# Side-chain swaps in a minibinder against a RelE/StbE family toxin

An arginine projects from a helix of the target, a bacterial addiction module toxin of the RelE/StbE family, and meets glutamates from two different helices of the starting design, a 93-residue minibinder. Beside it lies a largely hydrophobic surface formed by the target's helices and strands.

Target sequence: MASYHLKIKPSARRELRKLPPPVIARLTTIIEGLKENPYPQGAKKMAGVQETWRIREGDYRIVYRILGNILTIEIIRIGHRREV

Starting binder sequence: DKKEMEKILEDLAKAMASGDLKAWEKEEKRFLKNVKKLFKKYGKSIDWVYKEAEKIIKKFLGQKVSKELAKAFASLIRLYISEAEFEALLEQQ

Co-folded model of the target and the binder:
């Protein structure tokens, strides 16, 4: 099965670097998995925005967009769920 | 190619371990640029980069890099390679 391409916004990359190492490991594993399955269990589509989804992992949230026309996952935001 | 990548991976691991976010960002950019160059040169398989990263982890485990940071490093390398692959493809159009 063809994998999605992965793009990470610079702002999301900056947020990822600030996280504790165990959290980094968990979130990066989830992000890599989106390449094979952009709709994992627990992913929720965000209302009011096109093709934007979110995944919660503990106290953290990943916001990503699915660009189906170019088969690409774009990571938009990563952060503590109280602030995302 | 291997010696340069080994140096870059070592510098990246040290930057991550230091907690210096600016140094980390600098080495991250250096790694992404180098991996993208390798994708353009060889087209596909750079599995040896993962093996080099594993060697760096083993070298530093327990002395300069915690087990938690080692897992983060391994996961991030996979993520960085995925992103660099895409960038290389876009630039070859």
């Amino acid at each position: 099965m063809a994998s999605y391409h992965l793009k990470i916004k610079p702002s999301a990359r900056r947020e990822l670097r600030k996280l504790p190492p165990p959290v980094i490991a968990r979130l990066t594993t989830i992000i890599e998995g989106l390449k094979e399955n952009p709709y994992p269990q627990g992913a929720k589509k965000m209302a009011g925005v096109q093709e934007t989804w979110r995944i919660r992992e503990g106290d953290y949230r990943i916001v990503y967009r699915i660009l189906g026309n170019i088969l690409t996952i774009e990571i938009i935001r990563i952060g503590h769920r109280r602030e995302v | 190619d291997k010696k340069e990548m080994e140096k870059i991976l070592e510098d990246l691991a040290k930057a991550m371990a230091s907690g210096d976010l600016k140094a980390w960002e600098k080495e991250e950019k250096r790694f992404l640029k180098n991996v993208k160059k390798l994708f353009k040169k060889y087209g596909k398989s750079i599995d040896w980069v993962y093996k080099e990263a594993e060697k760096i982890i083993k070298k530093f485990l327990g002395q300069k890099v915690s087990k938690e940071l080692a897992k983060a490093f391994a996961s991030l390398i996979r993520l960085y390679i995925s992103e660099a692959e895409f960038e290389a493809l876009l630039e070859q159009q």

All structures and binding outcomes here are computed predictions, not measurements. Each trial makes one swap in the reference, the best binder up to that point.

## Trial 1: Glu83→His

Glu83, on binder helix 4, rests against target Ile8 and forms a salt bridge with that arginine, Arg13. With histidine here, the design is more likely to bind, by the model. His83 contacts target Lys7 and Ile8 and hydrogen-bonds to both Arg13 and the Ile8 backbone. The ring probably helps by linking the target's strand and helix, which appears to outweigh the lost charge pair. This variant becomes the reference.

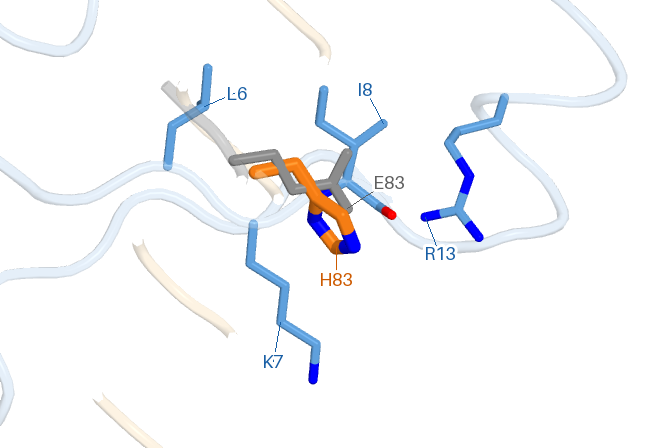
Glu83→His beside target Leu6, Lys7, Ile8 and Arg13, with the old side chain gray, the new one orange and target residues blue. Only one of the repeated predictions is pictured each time, with dashes for its possible hydrogen bonds; only those that persist from model to model count as bonds in the text.

## Trial 2: Leu79→Arg

Leu79, on binder helix 4, nestles among target Leu6, Ile8, Thr28, Ile31 and Glu32. The model finds the arginine variant far less likely to bind. It cannot place this binder reliably, so the new contacts are unknown. A long, charged side chain is presumably costly to bury in this mostly nonpolar hollow, and leucine stays.

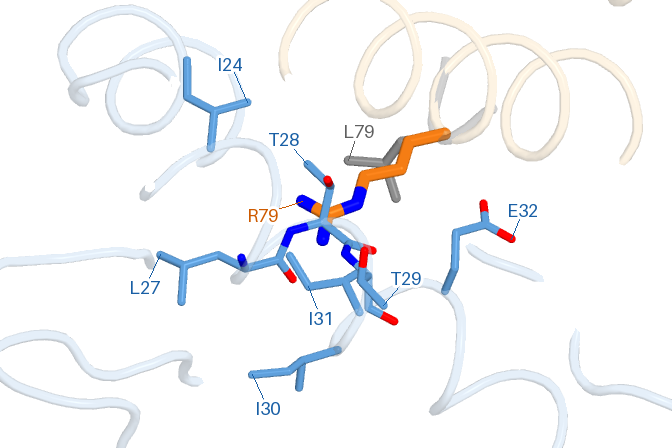
Leu79→Arg, laid onto the earlier design's pose, near target residues including Ile24, Thr28, Ile31 and Glu32.

## Trial 3: Trp24→Gln

On binder helix 2, Trp24 lies against target Arg17. Glutamine makes predicted binding less likely. Gln24 still touches Arg17, and binder Ser75 and Tyr80 add contacts with target Thr28 and Arg13, respectively. A small amide probably cannot replace the broad face that an indole offers an arginine, so the reference keeps tryptophan.

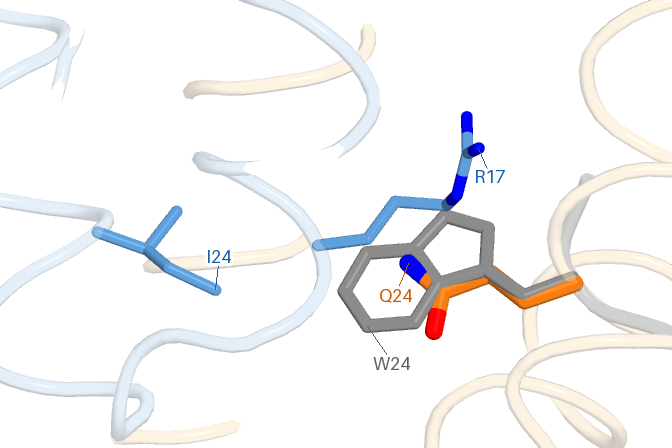
Trp24→Gln with target Arg17 and Ile24.

## Trial 4: Phe86→Tyr

Phe86, on binder helix 4, covers the target's strand residues His5, Lys7 and Thr72. By the model, the tyrosine variant is about as likely to bind. Its ring keeps Lys7 and Thr72 but loses His5, suggesting that this last contact matters little. The swap is not retained.

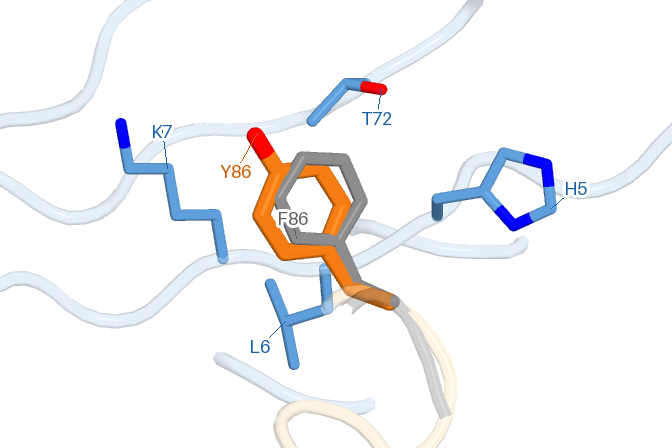
Phe86→Tyr with target His5, Leu6, Lys7 and Thr72.

## Trial 5: Gln63→Lys

Gln63 sits in a binder loop and makes no lasting contact with the target. Lysine leaves the modelled likelihood of binding essentially unchanged. It too stays clear of the target, so its charge probably lies too far away to matter. The reference stands.

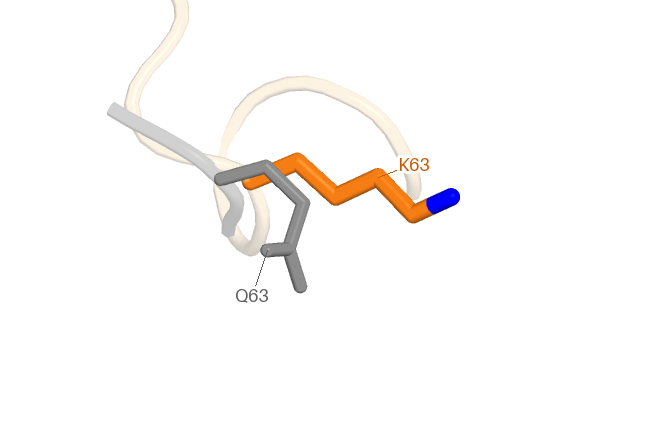
Gln63→Lys, with no target residue close enough to be drawn.

## Trial 6: Leu21→Tyr

Leu21, on binder helix 2, leans on target Arg17. With tyrosine, the model judges binding about as likely as before. The ring meets target Lys18 instead, apparently trading one contact with a long basic side chain for another of similar worth. Leucine is kept.

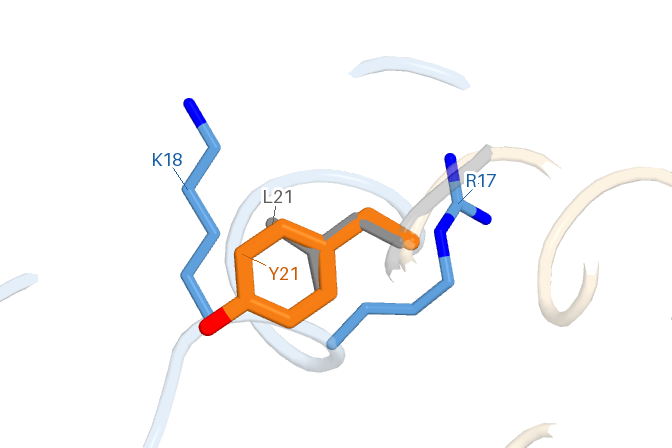
Leu21→Tyr with target Arg17 and Lys18.

## Trial 7: Leu32→Ile

In the reference, Leu32 on binder helix 2 touches target Arg13. Its isomer makes no clear difference to predicted binding. Ile32 still reaches Arg13, while binder Leu79 loses target Leu6 and binder Trp24 gains target Ile24, among other shifts. These changes seem either minor or offsetting, and the swap is set aside.

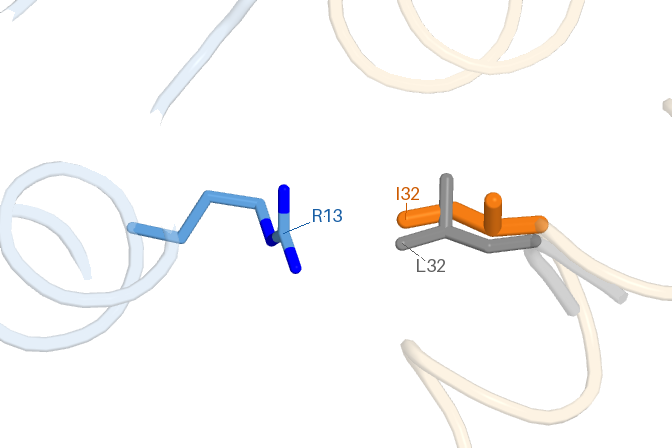
Leu32→Ile beside target Arg13.

## Trial 8: Lys71→Pro

Lys71, near the start of binder helix 4, only grazes target Ala25. The proline variant is more likely to bind, according to the model. Pro71 has just as little contact with Ala25, so its own contacts do not explain the gain. Elsewhere, binder Trp24 reaches target Ile24 and binder Tyr50 hydrogen-bonds to target Lys35, while binder Leu32, Glu68 and Phe86 give up contacts with target Arg13, Pro22 and His5, respectively. Proline often suits a helix's first turn, and may stiffen this one and adjust how the binder sits. The new reference carries both His83 and Pro71.

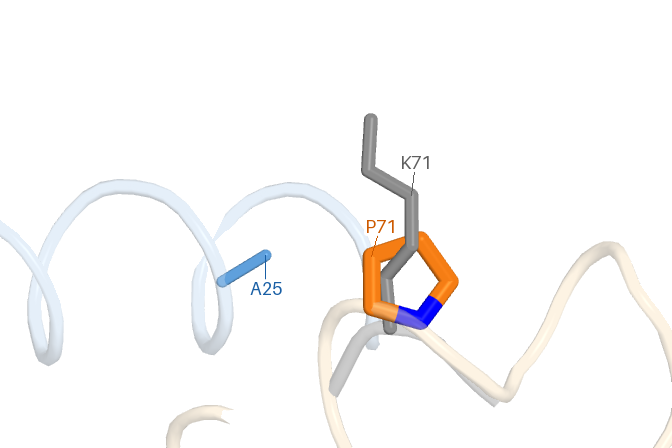
Lys71→Pro beside target Ala25.

## Trial 9: Leu32→Thr

Binder Leu32 now only brushes target Arg13. Threonine leaves the design about equally likely to bind in the model. Thr32 has no persistent target contact, and close packing against Arg13 passes from binder Glu28 to His83. Position 32 appears to contribute little, and the reference is unchanged.

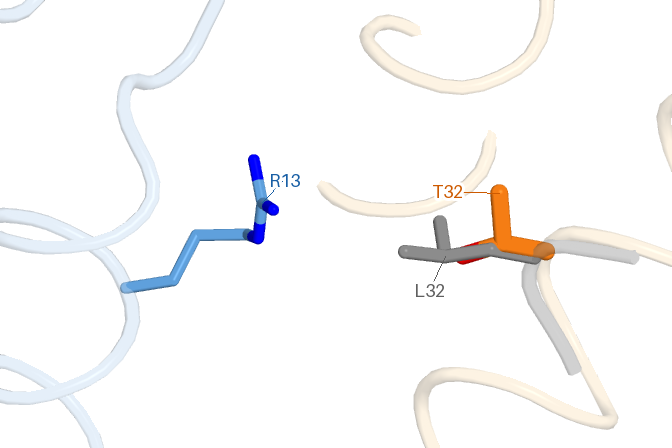
Leu32→Thr near target Arg13.

## Trial 10: Ala72→Leu

Ala72, on binder helix 4, fits against target Pro21 and Ile24. Binding becomes less likely with leucine, by the model. Leu72 touches the same residues, but binder Trp24 and Glu28 lose their packing with target Ile24 and Arg13, respectively. The larger side chain may prop apart surfaces that a methyl group lets close, so alanine stays.

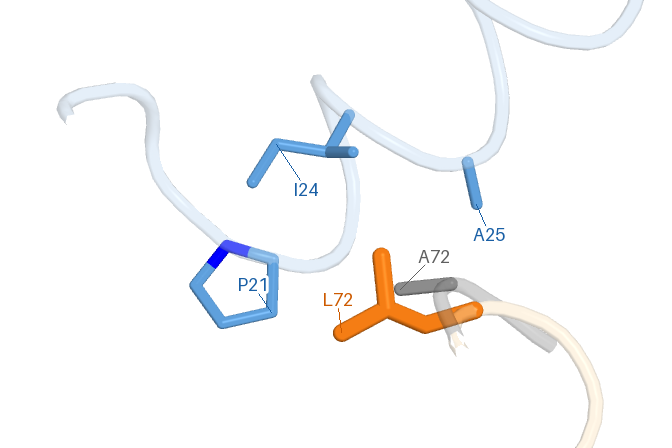
Ala72→Leu with target Pro21, Ile24 and Ala25.

## Trial 11: Glu28→Tyr

Glu28, on binder helix 2, lies along target Arg13 and forms salt bridges with both Arg13 and Arg17. The model rates the tyrosine variant less likely to bind. Tyr28 touches Arg13 but, being neutral, replaces neither bridge. Binder Glu25 also leaves Arg17 to pair with Arg13 and touch target Arg14. Poorer charge pairing with the arginines is the likely cost, and glutamate is retained.

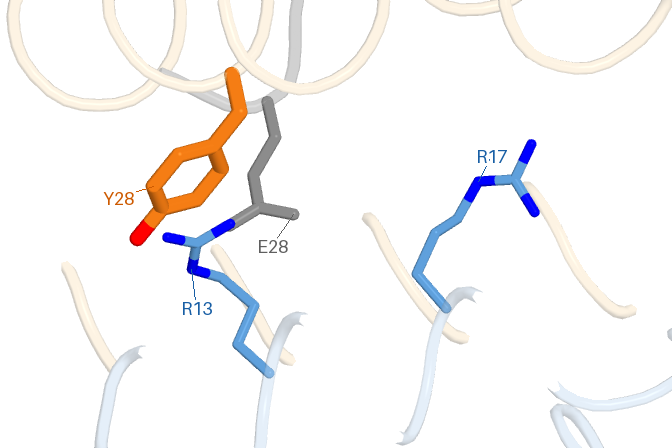
Glu28→Tyr with target Arg13 and Arg17.

## Trial 12: Glu85→Ala

Glu85, on binder helix 4, makes only glancing contact with target His5. Predicted binding is about as likely with alanine. Ala85 has no regular partner on the target, while neighboring binder Phe86 regains His5. The glutamate seems dispensable, but the swap is not carried forward.

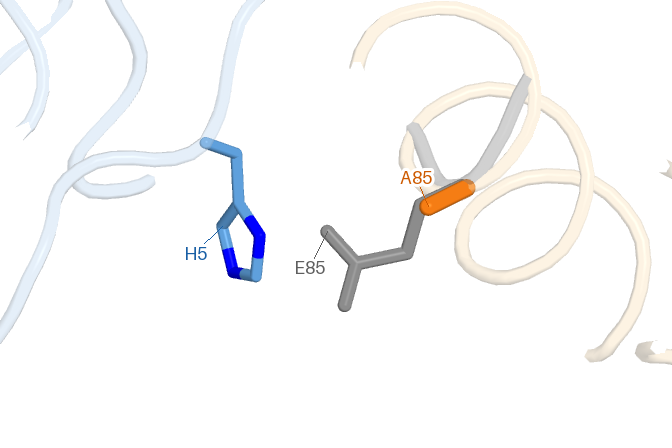
Glu85→Ala near target His5.

## Trial 13: Leu32→Lys

Binder Leu32, still at the fringe of target Arg13, is replaced by lysine. The computed likelihood of binding holds roughly steady. Lys32 brings a positive charge close to Arg13, and packing against that arginine again shifts from binder Glu28 to His83. A flexible side chain at the rim may let water screen the repulsion. Leucine remains in the reference.

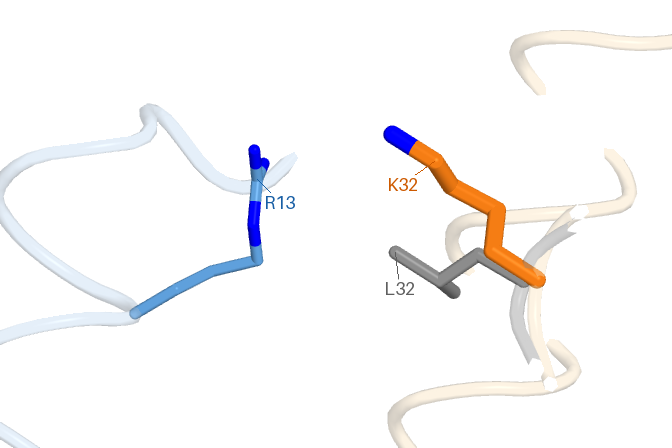
Leu32→Lys near target Arg13.

## Trial 14: Ile57→Gly

Ile57, on binder helix 3, has no sustained contact with the target. By the model, glycine makes the design less likely to bind. Gly57 has no such contact either, but the hydrogen bond from binder Tyr50 to target Lys35 disappears. Glycine removes a hydrophobic side chain and favors helices poorly, so it may loosen the fold behind the interface. Isoleucine is kept.

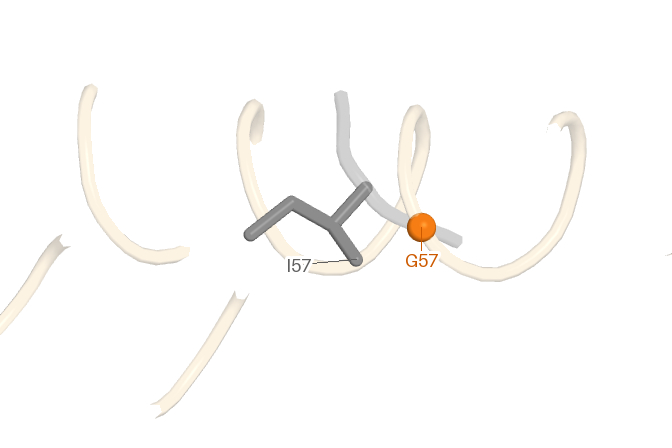
Ile57→Gly, with the old binder laid onto the new pose and no target residue close enough to be drawn.

## Trial 15: Arg78→Asn

Arg78, on binder helix 4, just skims target Glu32. The asparagine variant comes out less likely to bind in the model. Asn78 makes firmer contact with Glu32, yet binder Tyr50 loses its bond to target Lys35. Arginine may offer longer-range attraction to the glutamate, and it generally supports a helix better than asparagine does. The swap is dropped.

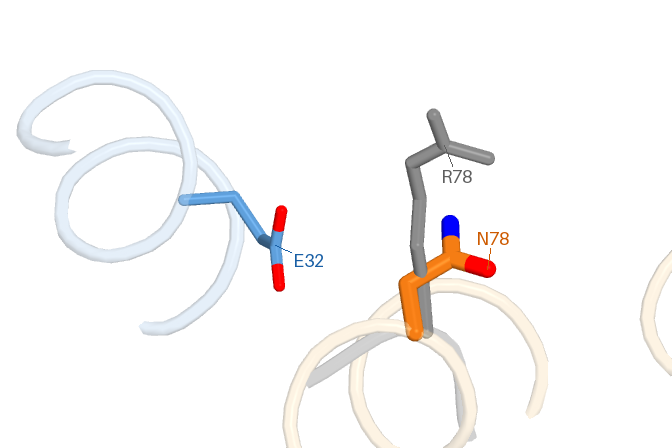
Arg78→Asn beside target Glu32.

## Trial 16: Glu85→Thr

Binder Glu85, marginally in touch with target His5, now becomes threonine. The model predicts that binding is less likely. Thr85 does not engage the target, and although binder Phe86 gains His5, binder Leu89 loses it and binder Ser82 no longer sits snugly against target Lys35. Since alanine is tolerated here, lost charge is an unlikely cause. Threonine's β-branching more plausibly disturbs the helix, and glutamate stays.

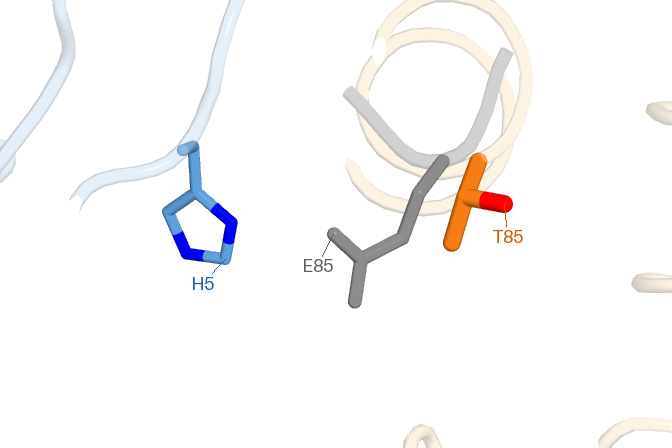
Glu85→Thr near target His5.

## Trial 17: Ser82→Asp

Ser82, on binder helix 4, touches target Leu6 and Lys35 and hydrogen-bonds to target Glu32 and Lys35. With aspartate, the design is less likely to bind, by the model. Asp82 forms a salt bridge with Lys35 but puts its negative charge beside Glu32, and binder Tyr50, Leu69 and Leu89 lose target contacts. A neutral hydroxyl, able to both donate and accept hydrogen bonds, probably suits this pair of opposite charges better. Serine is retained.

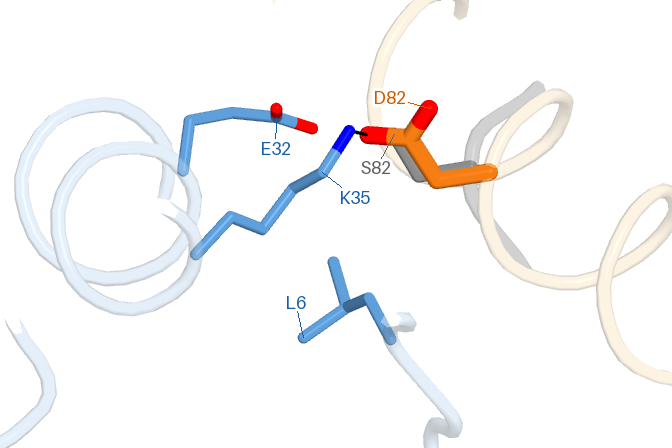
Ser82→Asp with target Leu6, Glu32 and Lys35.

## The resulting design

The best design carries Glu83→His/Lys71→Pro. By the model, it is far more likely to bind than the starting design, and its interface is predicted with confidence.

Final binder sequence: DKKEMEKILEDLAKAMASGDLKAWEKEEKRFLKNVKKLFKKYGKSIDWVYKEAEKIIKKFLGQKVSKELAPAFASLIRLYISHAEFEALLEQQ

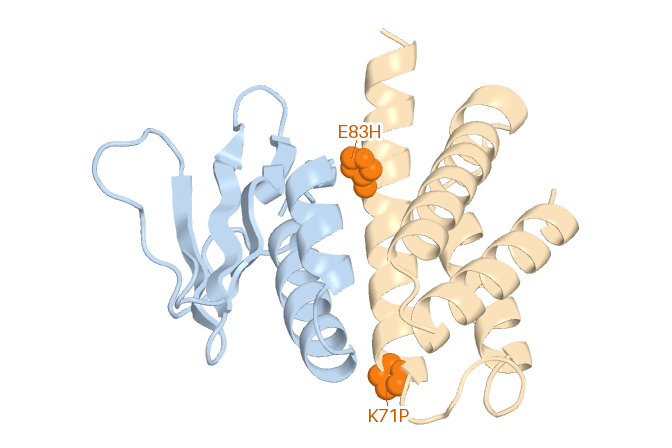
The whole final complex, with the target pale blue, the binder pale orange and the side chains of Glu83→His/Lys71→Pro as orange spheres.

## What this target wants from a binder

The predictions favor a helix laid closely along the target's nonpolar surface. On binder helix 4, that means a hydrophobic Leu79 at the center, a small Ala72 against target Pro21 and Ile24, and a neutral Ser82 between target Glu32 and Lys35. Binder His83 links the target's Ile8 backbone to Arg13, and either phenylalanine or tyrosine serves at position 86. On binder helix 2, the predictions favor a broad aromatic Trp24 against target Arg17 and an acidic Glu28 pairing with target Arg13 and Arg17.

Binder residues with little direct contact also count: the model prefers proline at 71, isoleucine at 57 and arginine at 78, whereas positions 21, 32 and 63 tolerate the swaps tried. The predictions argue against arginine at 79, extra bulk at 72, an acid at 82, loss of the ring at 24 or the charge at 28, and residues that may unsettle the supporting helices, such as glycine at 57, asparagine at 78 and threonine at 85.